Engineer: The target is the archaeal large ribosomal subunit protein eL31: MAEKEVEMTISLREIVYVSRKRRSSAAVSLLRGKVARFMKVPSENVWIDDSVNRFIWKRGIEKPPRKLRVKILKLEEDNSAEVLLPDQA

The starting antibody Fv, with heavy (HC) and light (LC) chains each numbered sequentially, is: VH: EVQLQQSGAELVRAGSSVKMSCKASGYTFTRRSSNWVKQRPGQGLEWIGYIDIDTGNIKYNEKFKGKTTLTVDKSSSTAYMQLRSLTSEDSAVYFCARRELKDRSPIKYYWGQGTTLTVSS VL: DISMTQGTSSLSARLGDRVTISCRASQDISNFLNWYQQKPDGTVSLLIYYAKRLQSGVPSRFSGSGSGTDYSLTISTLEQEDIATYFCQQRYSLTRTFGGGTKLEIK

Folding the sequences together gives this model.
Amino acid sequence: MAEKEVEMTISLREIVYVSRKRRSSAAVSLLRGKVARFMKVPSENVWIDDSVNRFIWKRGIEKPPRKLRVKILKLEEDNSAEVLLPDQA
Amino acid sequence: EVQLQQSGAELVRAGSSVKMSCKASGYTFTRRSSNWVKQRPGQGLEWIGYIDIDTGNIKYNEKFKGKTTLTVDKSSSTAYMQLRSLTSEDSAVYFCARRELKDRSPIKYYWGQGTTLTVSS
Amino acid sequence: DISMTQGTSSLSARLGDRVTISCRASQDISNFLNWYQQKPDGTVSLLIYYAKRLQSGVPSRFSGSGSGTDYSLTISTLEQEDIATYFCQQRYSLTRTFGGGTKLEIK
């Protein structure tokens, strides 16, 4: 297939080692890094959909989710990935 | 905003070759694929292929293998398409299309303005 | 190759109408379907990717729907600037293919 989708749950538990004032931004960065590793794409080529970002920040900066179910669209022709909430696609 | 500038209209004789270009102007992120599309008058669109500027990977529509050669100049952000052994069936508008990857922005597709090729017998 | 069929090649509607353009794939393409708009001057732009996702900068009156083999593009309230030809494209296979296009005109 020219393009690929994967649905998976990604742990963000490492955020407990980050100060409370930085946890939600760290969660987004951690998500990007884990998707990049799993999908074998450069982290700069991982695009987090705005709905995912809003979900992570929903309870404010200190209380991101510790794990998150996502759908990932990998576009093989340019080695990139887009991260969505499962019900969006 | 990124714009794709395609080379000007071409009028060429049947049997010859032509090479057309597609250059990103303004901000460029040339590490991504450049797609090419053919549109004959009054007809739909045909995908020709793509070339990944960073890896050099090329995929052709089987219909266009042997007719086309895709190349890139990474330093100038320019993709090229060469058509050989031209016939009247090659008279068309040819588009390039690229994806832009910007930090914190959605992935966007940009299309060039098209290059009109007319093949005379 | 996966063939893409747009059953209507030309469509007329009035300003303000709800317009739906259909696209059918010869096999299941798992929502790997784009919609493109070609204006009368020849310029082409992406409207929708992955069947339902609106490209940045595209008016919210455009929406995509469908799954499997059957897909639709809807314009909720037709405006003058929406005069164009609309193409679907599958990206499920390595050989991308387009539908034949639907030309939209205003009565």
């Amino acid at each position: 297939m020219a393009e690929k989708e994967v649905e998976m749950t990604i742990s963000l538990r490492e955020i407990v080692y980050v100060s409370r004032k930085r946890r939600s931004s760290a969660a987004v960065s951690l998500l990007r890094g884990k998707v990049a590793r799993f999908m074998k794409v450069p982290s700069e080529n991982v695009w987090i959909d705005d709905s995912v970002n809003r979900f992570i920040w929903k309870r404010g900066i200190e209380k991101p989710p510790r794990k998150l179910r996502v759908k990932i669209l990998k576009l093989e022709e340019d080695n990139s990935a887009e991260v969505l909430l499962p019900d969006q696609a | 905003e990124v714009q794709l500038q395609q080379s000007g209209a071409e009028l060429v004789r049947a049997g010859s070759s032509v090479k057309m270009s597609c250059k990103a102007s303004g901000y460029t992120f040339t590490r991504r694929s450049s797609n090419w599309v053919k549109q004959r008058p009054g007809q739909g669109l045909e995908w020709i292929g793509y070339i990944d500027i960073d890896t050099g990977n090329i995929k052709y529509n089987e219909k266009f293998k042997g007719k086309t050669t895709l190349t890139v100049d990474k330093s100038s952000s320019t993709a090229y398409m060469q058509l050989r052994s031209l016939t009247s069936e090659d008279s068309a508008v040819y588009f390039c299309a690229r994806r832009e990857l910007k930090d914190r922005s959605p992935i966007k597709y940009y299309w060039g303005q098209g290059t009109t090729l007319t093949v005379s017998s | 190759d996966i063939s893409m069929t747009q059953g209507t090649s030309s469509l007329s509607a009035r300003l303000g109408d709800r317009v739906t353009i259909s696209c059918r794939a010869s096999q299941d393409i798992s929502n790997f379907l784009n919609w493109y708009q070609q204006k009368p001057d020849g310029t082409v732009s992406l409207l929708i990717y992955y069947a339902k996702r609106l490209q940045s900068g595209v008016p919210s009156r455009f929406s995509g729907s469908g799954s499997g083999t059957d897909y639709s593009l809807t314009i909720s309230t037709l405006e003058q600037e929406d005069i164009a030809t609309y193409f679907c494209q599958q990206r499920y296979s390595l050989t991308r293919t387009f539908g034949g296009g639907t030309k939209l005109e205003i009565k």

Analyst: All structures and binding changes here are computed predictions, not observations.

Engineer: The first design has asparagine in place of HC Asp52, which grazes target Glu77 and Asp78, and arginine in place of HC Leu101, which rests against target Trp47. Should I prioritize it?

Analyst: Yes, predicted binding rises, and this becomes the working design. Asn52 hydrogen-bonds to the Glu77 backbone, while Arg101 keeps the Trp47 contact. Removing a negative charge near two acids plausibly helps, though either change could be responsible.

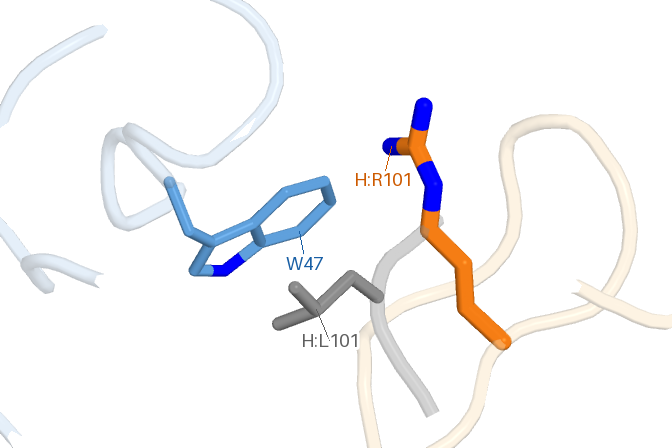
Arginine (orange) in place of HC Leu101 (gray), beside target Trp47 (blue). In every panel, a dashed line is a polar contact in that particular model; a bond that most other predictions lack is treated as absent in the text.

Engineer: Next come glutamine in place of HC Arg31, which brushes target Glu44, Asn45 and Asp78, and asparagine in place of LC Tyr50, which lies against target Glu5, Lys71 and Leu73. Does this bind better?

Analyst: No, it is predicted to bind worse. The pose shifts, Gln31 has no lasting contact, and Asn50 hydrogen-bonds to target Glu82. That bond may be poor compensation for a broad ring.

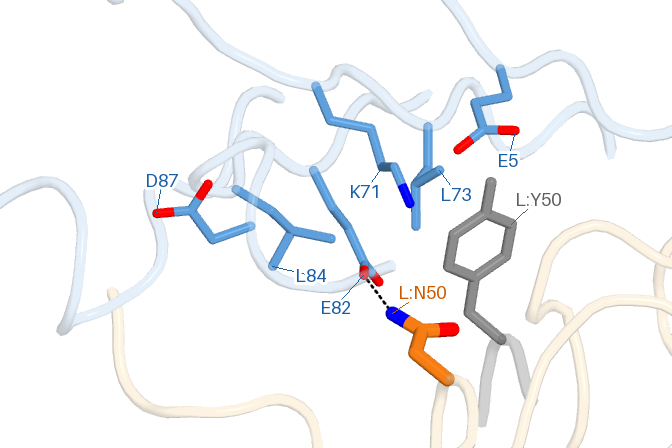
Asparagine in place of LC Tyr50, with target Glu5, Lys71, Leu73 and Glu82.

Engineer: What about serine in place of that same LC Tyr50, plus phenylalanine in place of HC Ile107, which contacts target Trp47? What happens to binding?

Analyst: It weakens in the prediction. Phe107 still meets Trp47, but Ser50 only skims target Leu73. The lost tyrosine surface is the likelier cause.

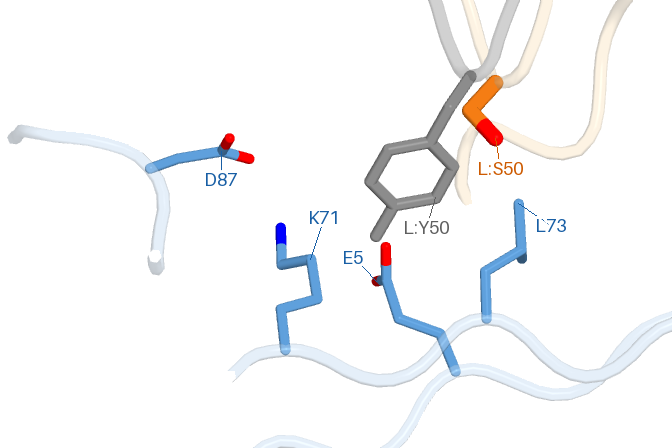
Serine in place of LC Tyr50, with target Glu5, Lys71 and Leu73.

Engineer: LC Arg53 touches target Leu84, bonds to the Leu85 backbone and pairs with Asp87. LC Arg91 forms salt bridges with target Glu3 and Glu77. Should I prioritize asparagine in place of Arg53 with histidine in place of Arg91?

Analyst: No, predicted binding falls sharply. There is no reliable placement from which to read contacts, but losing two positive charges facing acids is a plausible cause.

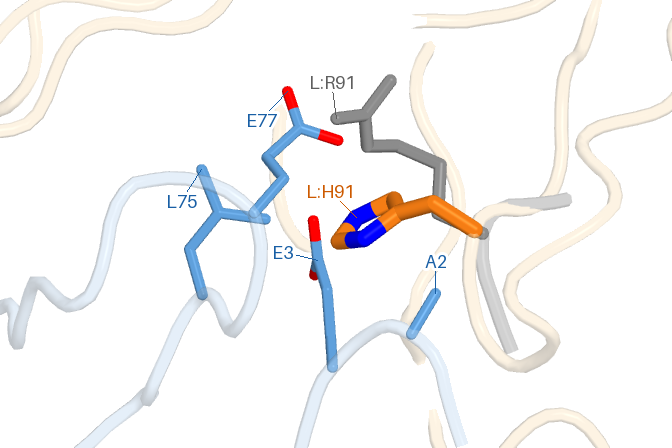
Histidine in place of LC Arg91, overlaid on the earlier pose near target Glu3 and Glu77.

Engineer: HC Tyr50 leans against target Glu77. Is binding better with methionine in its place?

Analyst: No, it is predicted to be far worse, and the pose is uncertain. A flexible chain may be unable to support Glu77 as a rigid ring does.

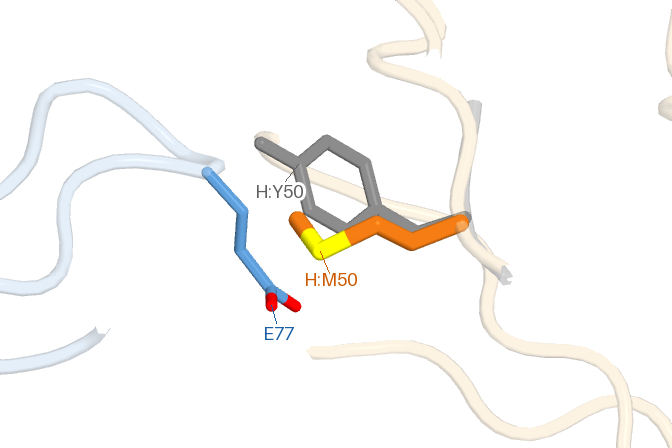
Methionine in place of HC Tyr50, overlaid on the earlier pose beside target Glu77.

Engineer: What does threonine in place of LC Tyr50, the ring against target Glu5, Lys71 and Leu73, do?

Analyst: It weakens predicted binding. Thr50 only grazes target Glu3 and Leu73, and neighboring LC Tyr49 loses target Glu82. Like asparagine and serine, threonine seems too small to cover this patch.

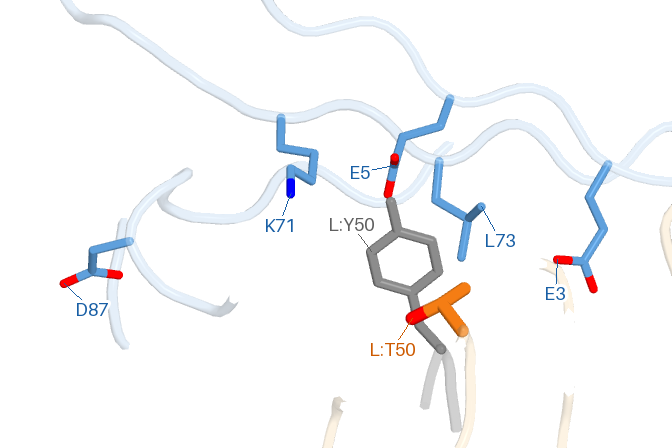
Threonine in place of LC Tyr50, with target Glu3, Glu5, Lys71 and Leu73.

Engineer: Should I prioritize tyrosine in place of HC Arg32, which lightly touches target Asn45 and Asp78?

Analyst: There is no particular reason to, as predicted binding is about the same. Tyr32 settles against target Trp47 and Asp78, so added contact does not always pay. The working design keeps arginine.

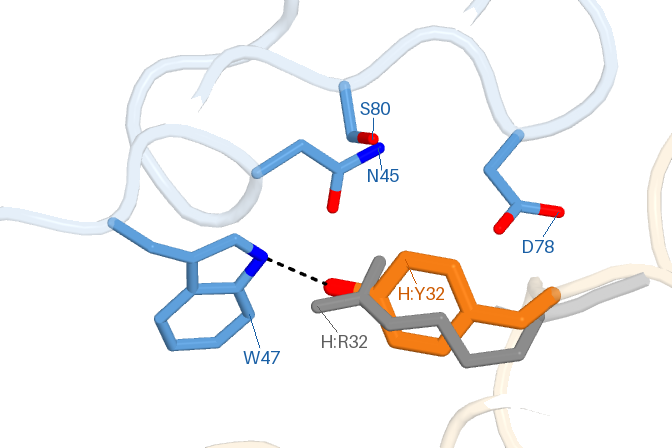
Tyrosine in place of HC Arg32, with target Asn45, Trp47 and Asp78.

Engineer: HC Arg99 contacts target Leu75 and hydrogen-bonds to Ser80, while HC Ile107 sits against target Trp47. Is binding better with lysine in place of Arg99 and phenylalanine in place of Ile107?

Analyst: Yes, it is predicted to be better, and both changes join the working design. Lys99 forms a salt bridge with target Asp78, and Phe107 now lies against target Glu3, Leu73, Lys74, Leu75 and Glu82. Phenylalanine stayed at Trp47 when paired with LC Ser50, so its fit probably depends on its surroundings.

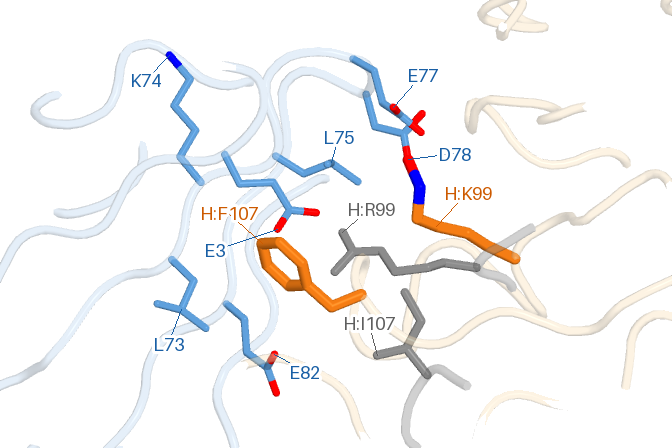
Lysine in place of HC Arg99 and phenylalanine in place of HC Ile107, with target Leu73, Leu75, Asp78 and Glu82.

Engineer: LC Tyr92 touches target Met1 and makes a backbone-to-backbone hydrogen bond with Ala2. What does leucine in its place do?

Analyst: It strengthens predicted binding and enters the working design. Leu92 makes the same contacts, so they don't explain the gain.

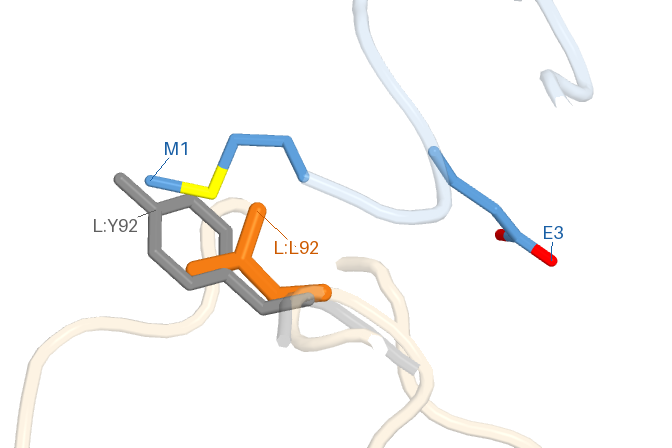
Leucine in place of LC Tyr92, with target Met1 and Glu3.

Engineer: LC Arg53 now pairs with target Asp49 and Glu82, and LC Arg91 still bridges target Glu3 and Glu77. Should I prioritize asparagine in place of Arg53 with glutamine in place of Arg91?

Analyst: No, predicted binding drops steeply. Asn53 finds no steady partner, and Gln91 only brushes Glu3, Leu75 and Glu77. Polarity apparently cannot replace charge, though the two positions' shares remain unknown.

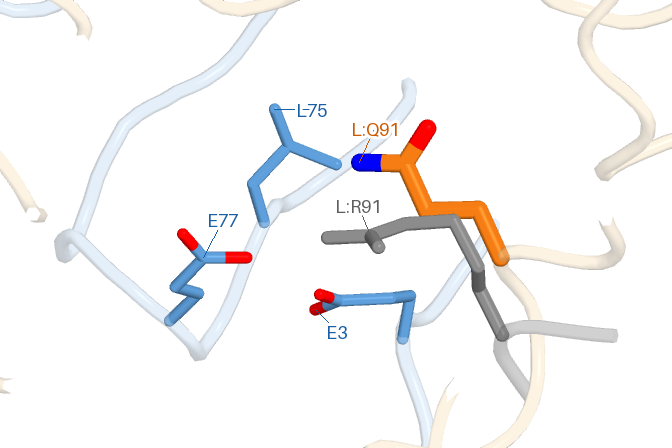
Glutamine in place of LC Arg91, with target Glu3, Leu75 and Glu77.

Engineer: Is binding better with aspartate in place of HC Pro106, which rests on target Ser80 and Ala81, and tyrosine back in place of LC Leu92, beside target Met1 and Ala2?

Analyst: No, it is predicted to be much worse. Tyr92 keeps those contacts, but Asp106 merely skims target Trp47, and HC Lys99 loses its bridge to Asp78. Besides undoing the leucine gain, this design probably disturbs the loop and adds unwelcome negative charge.

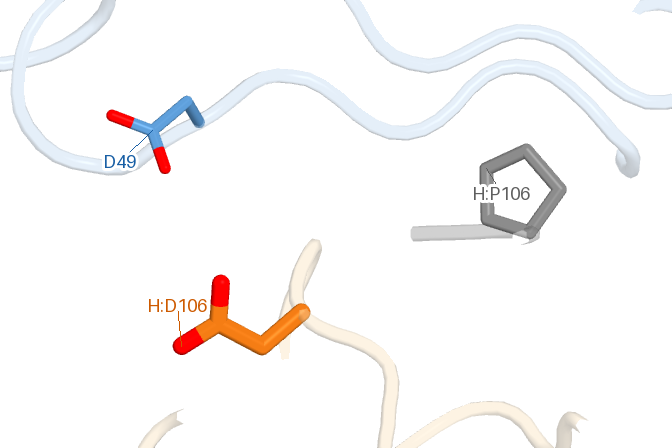
Aspartate in place of HC Pro106, with target Asp49.

Engineer: HC Ser33 hydrogen-bonds to target Glu77 and Asp78, and LC Phe32 covers target Glu3, Lys4, Glu5 and Leu73. What do aspartate in place of Ser33 and lysine in place of Phe32 do?

Analyst: They greatly weaken predicted binding, leaving no trustworthy pose. Aspartate would face two acids and lysine lacks the ring's flat surface, so either could be at fault.

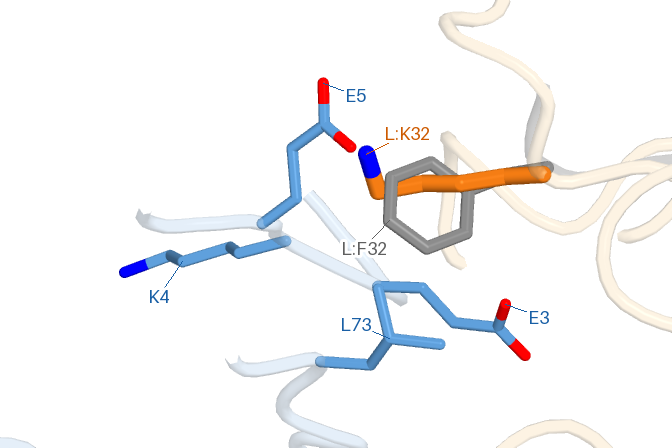
Lysine in place of LC Phe32, overlaid on the earlier pose with target Glu3, Lys4, Glu5 and Leu73.

Engineer: Should I prioritize asparagine in place of that same LC Phe32, with tyrosine in place of HC Arg104, which grazes target Trp47?

Analyst: No, predicted binding falls a long way. Tyr104 remains peripheral, and Asn32 keeps only a faint touch on Glu3. The missing ring is the likelier cause, though a positive charge also goes.

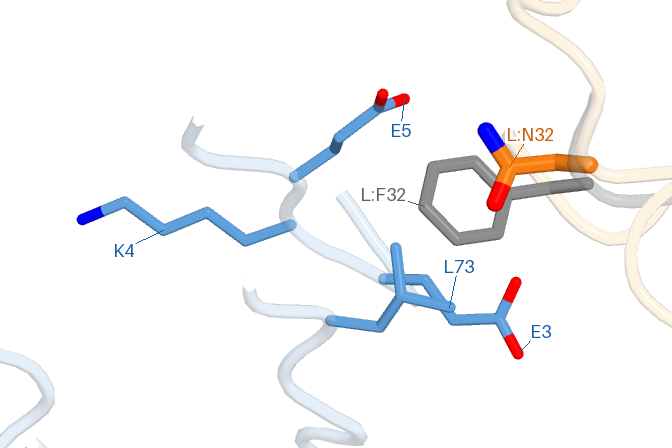
Asparagine in place of LC Phe32, with target Glu3, Lys4, Glu5 and Leu73.

Engineer: Is binding better with serine in place of HC Tyr50, the ring against target Glu77?

Analyst: No, the prediction is far worse. Ser50 hydrogen-bonds to Glu77, but HC Lys99 loses its bridge to target Asp78. Together with the methionine result, this suggests the ring itself matters.

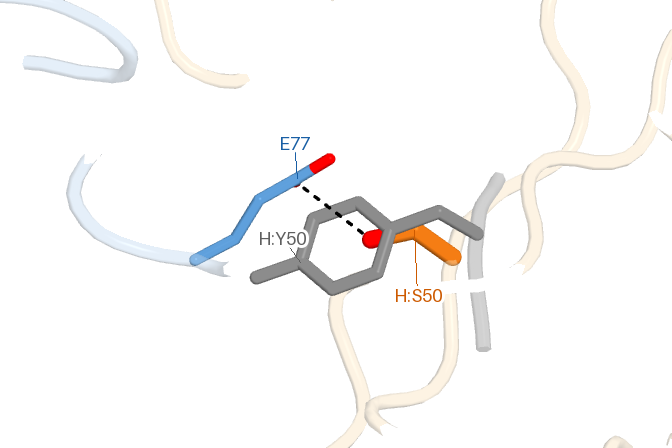
Serine in place of HC Tyr50, beside target Glu77.

Engineer: HC Lys102 brushes target Glu44 and Asn45, and HC Phe107 covers the patch around target Leu73 and Leu75. What do isoleucine in place of Lys102 and methionine in place of Phe107 do?

Analyst: They weaken predicted binding. The pose shifts, Ile102 holds no contact, and Met107 moves to target Trp47. Leaving the leucine patch may account for the loss, but the changes aren't separated.

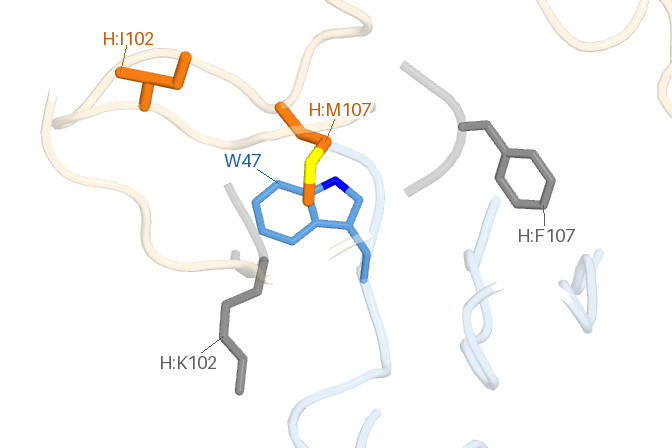
Methionine in place of HC Phe107 and isoleucine in place of HC Lys102, with target Trp47.

Engineer: Which design is best overall?

Analyst: The one carrying HC Asn52, Lys99, Arg101 and Phe107 with LC Leu92. It has a confidently modelled interface and is predicted to bind far better than the start: VH: EVQLQQSGAELVRAGSSVKMSCKASGYTFTRRSSNWVKQRPGQGLEWIGYINIDTGNIKYNEKFKGKTTLTVDKSSSTAYMQLRSLTSEDSAVYFCARKERKDRSPFKYYWGQGTTLTVSS VL: DISMTQGTSSLSARLGDRVTISCRASQDISNFLNWYQQKPDGTVSLLIYYAKRLQSGVPSRFSGSGSGTDYSLTISTLEQEDIATYFCQQRLSLTRTFGGGTKLEIK

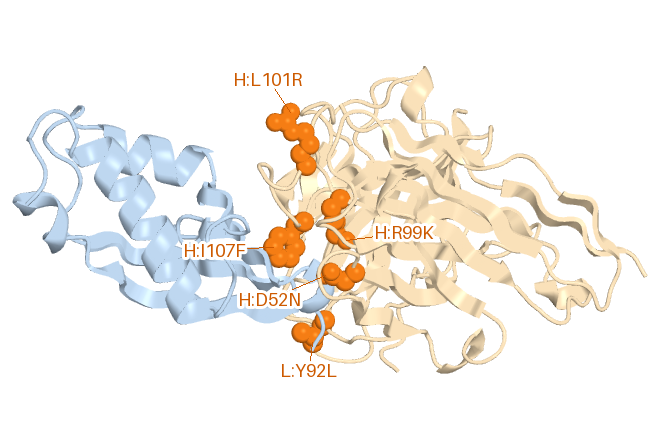
The final complex, with the target pale blue, the binder pale orange and the changed side chains as orange spheres.

Engineer: What does this target want from a binder?

Analyst: The predictions favor positive charges and hydrogen-bond donors facing its acids. Target Glu77 is the hub, met by HC Ser33, Asn35, Asn52 and Lys99 and LC Arg91 and Arg96, while LC Arg53 pairs with target Asp49 and Glu82.

They also favor aromatic rings: HC Tyr50 against Glu77, and LC Phe32, LC Tyr50 and HC Phe107 around target Leu73. Beside target Met1, LC position 92 does better with leucine than tyrosine.

They argue against shrinking those rings, even for a new hydrogen bond, and against neutralizing LC Arg53 and Arg91 together. Aspartate at HC 33 or 106 also looks best avoided, though each appears only alongside another change.